Substitutions in a minibinder against Halobacillus RNA 2',3'-cyclic phosphodiesterase

The target was RNA 2',3'-cyclic phosphodiesterase from Halobacillus, possibly a single domain of it: MNSHYFVGIQVPRELAGHLSSWQHTLQKHMRYKVWTNAEDFHVTLKFLGAASDEKINRLMSMLQQQNLPDAFSTTVGPAGGFGHPEAPRVFLAEVEKPPGLVKLYKRVEEAAAASGWEREKRDFHPHITLAKKQAEGRSPLSLSHVPAVFQQQFSIMVERITLYRIHPGENPKYKDVFTIDL

The starting minibinder: MKSGITEEELFEQARFYVEENPELNDFSDEQLRKIASSIIKEGKKYQYDEEMIVLDILDELIEIKKKQ

The two are predicted to dock like this:
């Protein structure tokens, strides 16, 4: 059975609660067509798209052979946006790039390349999408006095990576298929 | 985005999904190409990454079927 997949970092439950609070505050300022379910918050390391079972099995084998970093901490926040500053098409939480995350990203890219995926040519910009496809309103991030909630920063431990299967039409949309502890 | 997903690649991903999901099998290639073209155009305008673009077409196919 063939499906769509990505490799990512799952957001811990406590942080998911905080990001949901950001979504509730954001709804007072903007309408977006898509709001990420709290169980679906993640940082994408590699989007895989459509893949056969065979190609996915190769990737899982290659990921297990990688010299991945030990668990490390990173910082999530403040809020940010992708697209037009006053009306971003994506509203997100920024994620810092400590050396562990940079190494993790590179190892995942290496495993994917060895398994038949093209290397990403764009710079790695880790983030957590909260809402996308803006429909109406003006970004609170463009105000002279940005709401304090959007300036929050949280420390999290990155302790594993997960291969997710995408289930369009479901909510939550992503299912854990395979996990590697760091 | 210079090396992102192309319109043909997006169409192929959509067709792949439709073939694996019988409830969607009445989409023609022509319909899929029109939807892919529209989503690629929006993605270029807003510099969406491949993940967003692919998720967008899968969600759109389901939304169209919900309305039928």
């Amino acid at each position: 059975m063939n499906s769509h997949y990505f490799v990512g970092i799952q957001v811990p439950r406590e942080l998911a609660g905080h990001l949901s609070s950001w979504q509730h505050t954001l709804q007072k300022h903007m309408r977006y067509k898509v709001w990420t379910n709290a169980e679906d918050f993640h940082v994408t390391l590699k989007f895989l798209g459509a893949a056969s079972d065979e190609k996915i099995n190769r990737l899982m084998s290659m990921l297990q052979q990688q010299n991945l970093p030990d668990a490390f901490s990173t910082t999530v926040g403040p809020a940010g946006g992708f697209g037009h500053p006053e009306a971003p098409r994506v509203f997100l939480a920024e994620v810092e790039k400590p050396p562990g995350l940079v190494k993790l990203y590179k190892r995942v890219e290496e495993a994917a390349a060895a398994s038949g995926w093209e290397r990403e040519k764009r710079d790695f910009h880790p983030h957590i999408t909260l809402a996308k496809k803006q429909a109406e309103g003006r970004s609170p991030l463009s105000l002279s006095h940005v709401p304090a909630v959007f300036q929050q920063q949280f420390s999290i431990m990155v302790e594993r990576i997960t291969l997710y299967r995408i289930h369009p039409g479901e909510n939550p949309k992503y299912k854990d298929v395979f996990t590697i502890d760091l | 985005m210079k090396s992102g997903i192309t319109e043909e690649e997006l169409f192929e991903q959509a067709r792949f999904y439709v073939e694996e999901n019988p409830e969607l099998n009445d989409f023609s290639d022509e319909q899929l190409r029109k939807i892919a073209s529209s989503i690629i155009k929006e993605g270029k305008k807003y510099q969406y990454d491949e993940e967003m673009i692919v998720l967008d077409i899968l969600d759109e196919l389901i939304e169209i079927k919900k309305k039928q």

None of these binders was made or assayed, so every structure and every effect on binding described here is a prediction.

The first candidate carried M52A/D59E, and the modelled interface deteriorated sharply. In the starting design, both residues lay on the binder's third helix, where M52 packed against the target's V90 and D59 formed a salt bridge with its K173. Alanine removes most of a hydrophobic side chain, while glutamate keeps the charge but extends its reach. The candidate could not be placed reliably, leaving the cause unresolved, and the starting design remained the template, the best design so far.

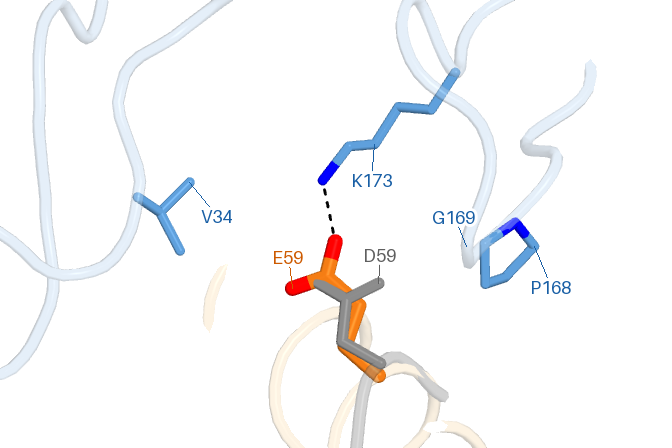
D59E near target V34, P168, G169 and K173, with the old side chain in gray, the new one in orange and target residues in blue. Each close-up shows one of several predicted models, with close polar atoms joined by dashes; the text counts only contacts that most of the models share.

With E42I/Y48F, the modelled interface also deteriorated severely, and no dependable binding mode emerged. E42, on the second helix, had formed a salt bridge with target R89. Y48, in the following loop, had hydrogen-bonded to that arginine and packed against it and V90. Stripping the carboxylate and hydroxyl together may have left R89 without polar partners. The pair was discarded.

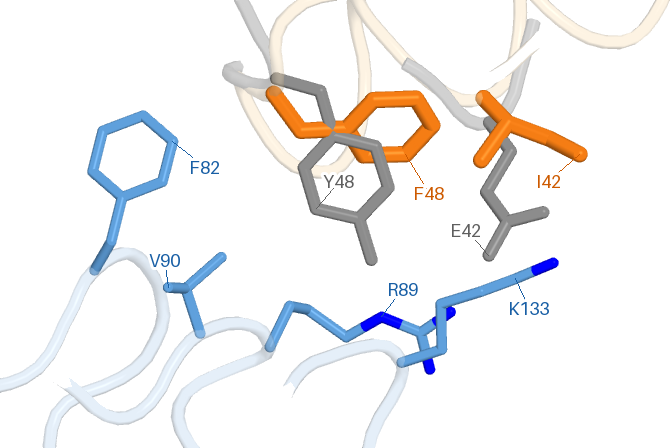
Y48F and E42I laid onto the earlier design's pose, near target F82, R89, V90 and K133.

F16A/L55M improved the modelled interface. On the first helix, F16 had rested against target N2 and A50, which alanine only grazed, while binder Q13 gained contact with target G49 and binder E20 with target M1. On the third helix, methionine kept leucine's contact with target I166. Losing the ring may have let the first helix settle closer, or the flexible methionine may have fitted better. Both substitutions entered the template.

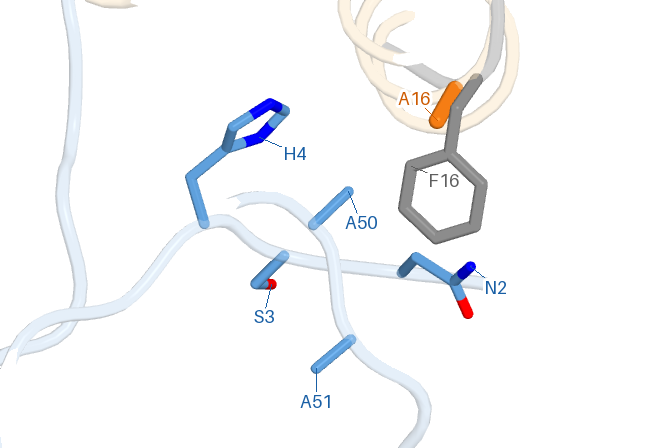
F16A beside target N2, S3, H4, A50 and A51.

Q13E/D56N left the modelled interface about level. Glutamate retained Q13's hydrogen bond to target H4 but lost its packing on G49 and A50 and its bond to the A50 backbone. On the third helix, D56 had formed a salt bridge with target K133; asparagine instead hydrogen-bonded to K132, which also gained a salt bridge from binder D59. These gains and losses may have cancelled, and the template was unchanged.

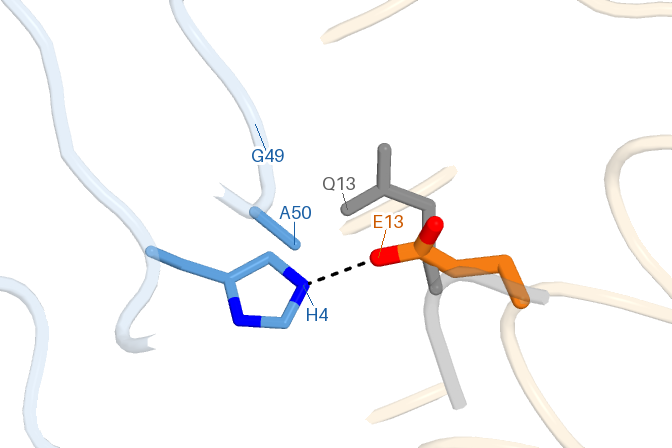
Q13E beside target H4, G49 and A50.

The modelled interface deteriorated with E20A/D49P. E20, on the first helix, had packed against target M1 and N2 and hydrogen-bonded to the N2 backbone, whereas alanine scarcely reached them. Proline at loop position 49 replaced a marginal contact with target R122 by packing on F82, and binder E50 came near the like-charged target E120. Lost packing, a stiffer loop or repulsion could each have contributed. Neither substitution was kept.

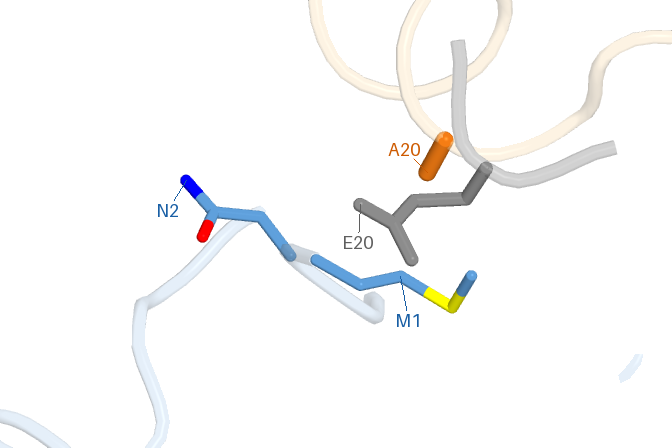
E20A beside target M1 and N2.

E51R/L58Y brought a steep deterioration, with no trustworthy model of the complex. On the third helix, E51 had hydrogen-bonded to target H42 and T44 and packed against T44 and F47, while L58 lay against H4 and P168. Arginine reverses the charge and replaces acceptors with donors, and tyrosine needs more room than leucine. Either could have disrupted a close fit, and the template stood.

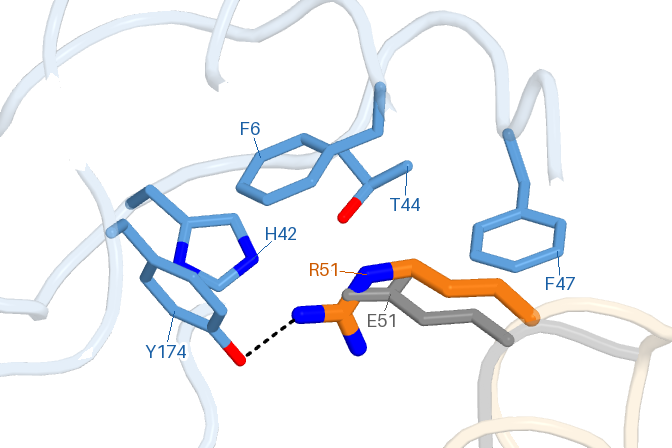
E51R among target F6, H42, T44, F47 and Y174.

I62V improved the modelled interface and was carried forward. Valine, one carbon smaller, packed against the same target loop residues, P168 and G169, from the third helix. Binder D56 lost its packing on target K133. The smaller side chain may have suited that loop, though the contacts did not explain the gain.

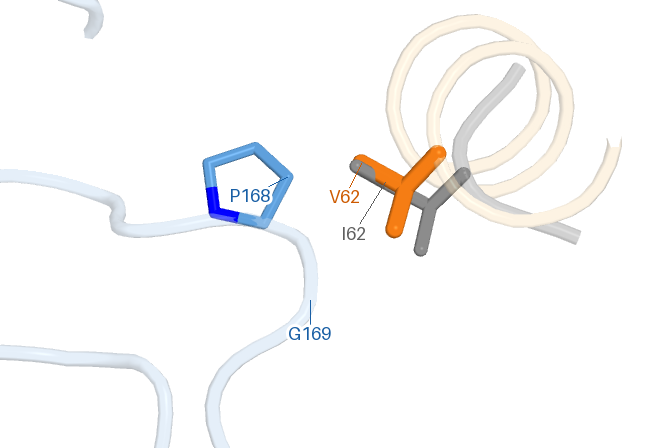
I62V against target P168 and G169.

Under K2G, near the binder's N-terminus, the modelled interface deteriorated. Lysine had only brushed target K121, and glycine only brushed R122. Elsewhere, binder Y48 lost its hydrogen bond to target R89, while binder D56 regained packing on K133. The effect was probably indirect, and the template kept its lysine.

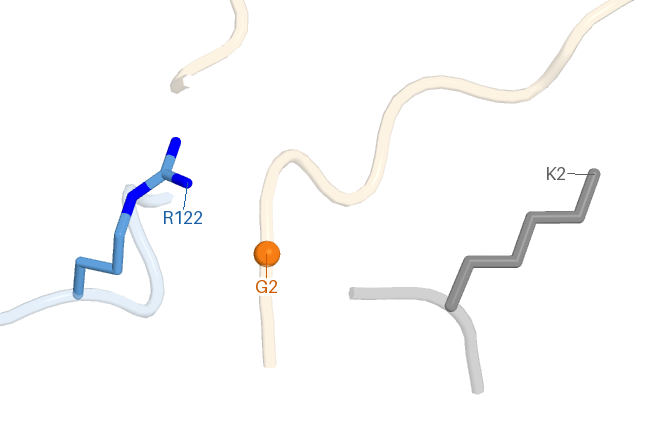
K2G near target R122, with the old binder laid onto the new pose.

Q13E on its own caused a large deterioration in the modelled interface. Glutamine had hydrogen-bonded to target H4 and to the A50 backbone, packed against G49 and A50, and made a further bond to H4 through its own backbone. Glutamate lost that last bond and packed on H4 instead of G49 and A50. These shifts seemed modest for so large an effect, especially given the neutral result with Q13E/D56N. Q13 stayed.

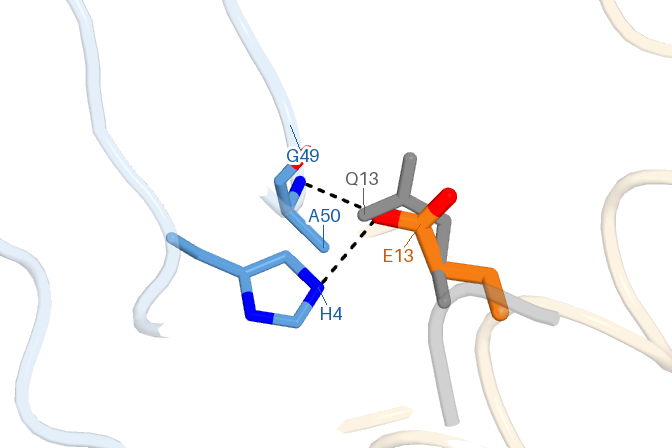
Q13E with target H4, G49 and A50.

When E20A was tried alone, the modelled interface deteriorated. Alanine still touched target M1 but gave up both the packing and the hydrogen bond at N2. Farther away, binder E42, Y46 and Y48 all lost interactions with target R89, although the backbone of binder Q47 gained a bond to it. Alanine was perhaps too small to steady this end of the binder, and it was not retained.

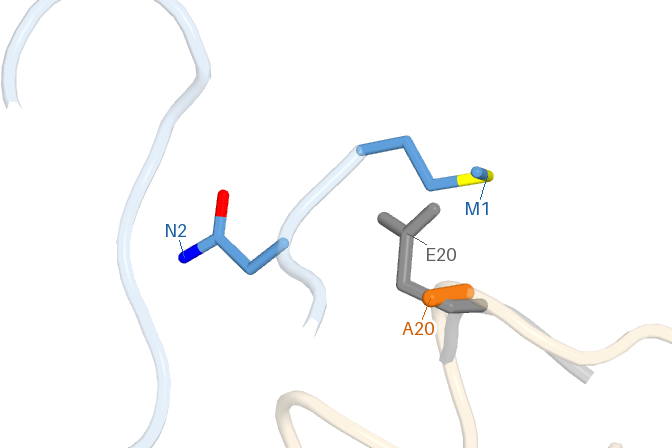
E20A with target M1 and N2.

D49E/E50A likewise made the modelled interface deteriorate. The longer acid at loop position 49 remained at the fringe, just reaching target R122 and H127. On the third helix, E50 had packed against target F47, which alanine hardly met. Uncovering that aromatic ring was a plausible cause, though the substitutions were not separated. Both were dropped.

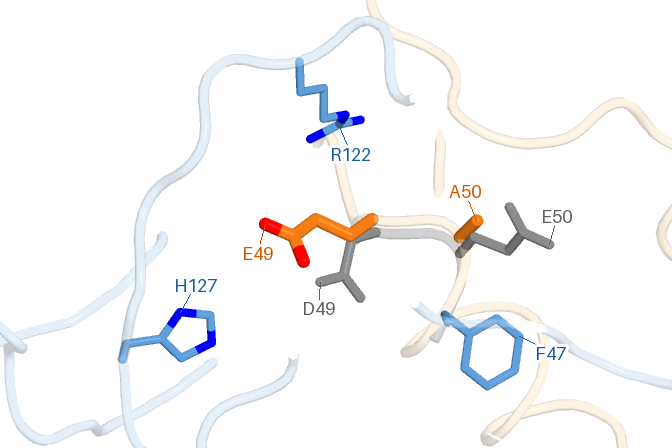
D49E and E50A near target F47, R122 and H127.

Q47G made no appreciable difference to the modelled interface. The loop glutamine had been in only slight contact with target R122, and glycine hydrogen-bonded to it through the backbone. The side chain appeared to contribute little, but with nothing gained the template kept it.

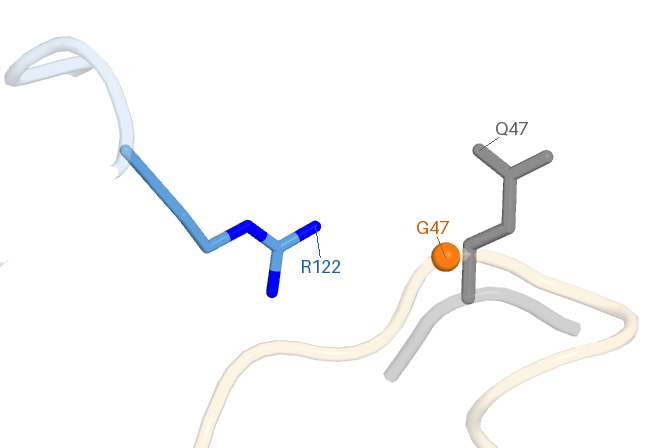
Q47G beside target R122.

The modelled interface deteriorated drastically with E51S/L58S, and the binder had no reliable placement. Serine was probably too short to reproduce E51's bonds to target H42 and T44, and too small and polar to replace L58 against H4 and P168. The pair had now fared badly with both larger and smaller residues, suggesting a close fit at one position or both. The template was unchanged.

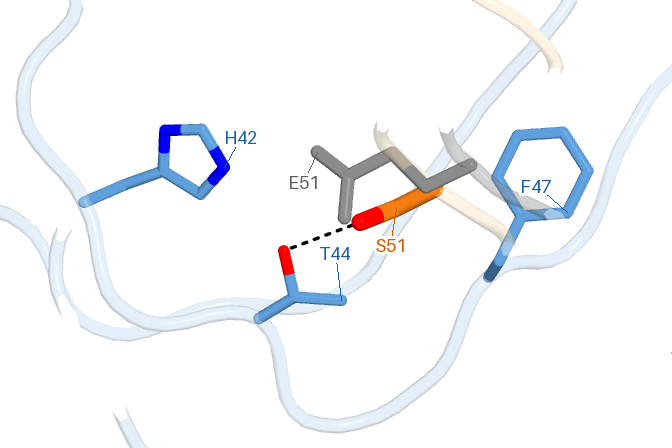
E51S near target H42, T44 and F47.

E20Y/Y46F produced another large deterioration. Tyrosine at 20 still packed against target M1 and N2 but hydrogen-bonded to S3 instead of the N2 backbone, and binder Q13 lost its backbone bond to target H4. On the second helix, Y46 had packed against target R89, whereas phenylalanine bonded to it through the backbone. A bulky residue at 20 may have nudged the first helix, or the hydroxyl at 46 may have mattered. Neither was adopted.

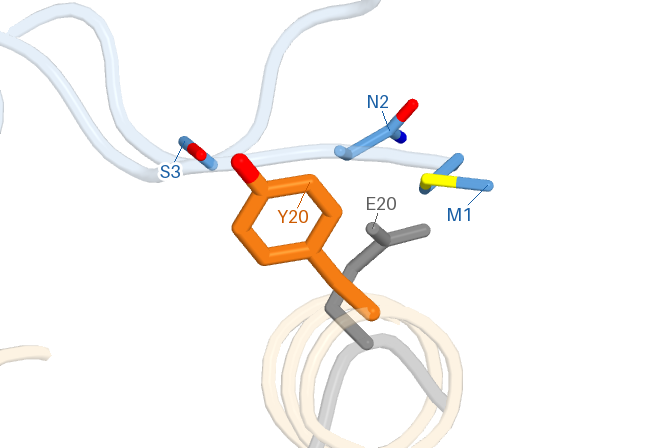
E20Y beside target M1, N2 and S3.

With E20V/Y48D, the modelled interface improved. Valine preserved the packing on target M1 and N2 without glutamate's hydrogen bond. Aspartate replaced Y48's hydrogen bond and packing at target R89 with a salt bridge and kept the backbone bond to R122. Binder D49 now packed against R122, and binder M52 against R89 and K133. A compact acid plausibly suited these basic surroundings, though its share of the gain was not isolated. This candidate became the template.

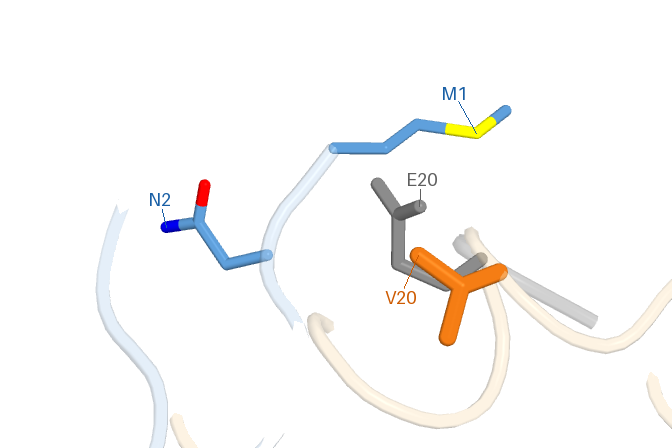
E20V against target M1 and N2.

On this template, Q13E left the modelled interface essentially unchanged. Glutamate kept the hydrogen bonds to target H4 and the A50 backbone and the packing on G49, losing only the packing on A50. Its cost apparently depended on the rest of the binder, and since it had never helped, Q13 remained.

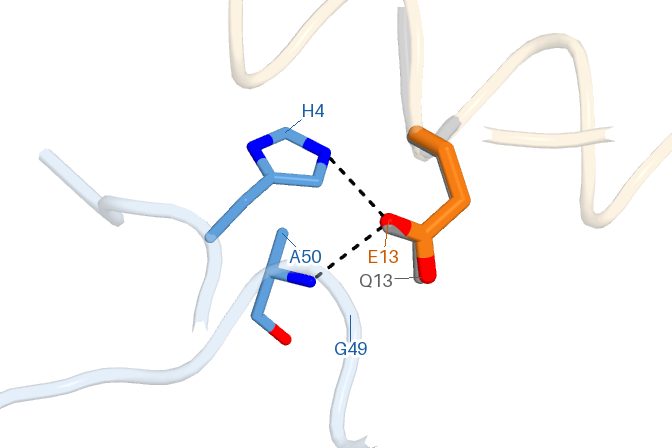
Q13E near target H4, G49 and A50.

The best design overall carried F16A/E20V/Y48D/L55M/I62V. Its modelled interface was greatly improved over the start and was predicted with confidence.

Its sequence: MKSGITEEELFEQARAYVEVNPELNDFSDEQLRKIASSIIKEGKKYQDDEEMIVMDILDELVEIKKKQ

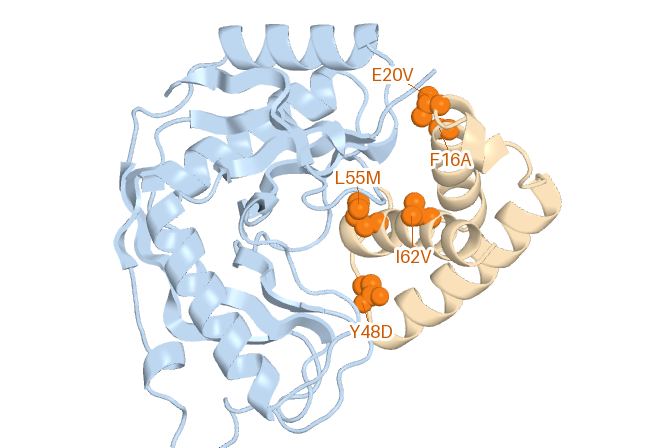
The final complex, with the target in pale blue, the binder in pale orange and side chains that differ from the start as orange spheres.

For this target, the predictions favored a third helix that combined polar anchors with nonpolar packing. Binder E51 supplied hydrogen bonds to target H42 and T44, while binder E50 and V54 covered target F47. Binder M52, M55, L58 and V62 lay against target V90, I166, H4 and the P168–G169 loop, with valine preferred to isoleucine at 62. Acids suited the basic rim, with binder E42 and D48 facing target R89, D56 facing K133 and D59 facing K173. On the first helix, the predictions favored glutamine at 13 against target H4, G49 and A50, a small residue at 16, and valine at 20 against target M1 and N2.

They argued against alanine at binder position 20, glycine at 2 and glutamate at 13, which was neutral at best. They also disfavored removing the polar groups at 42 and 48 together, replacing E51 and L58 together, and the pairs M52A/D59E, D49E/E50A and E20Y/Y46F. The preferences at 16, 48 and 55, like that for valine at 20, came from paired substitutions, so their individual value remained uncertain.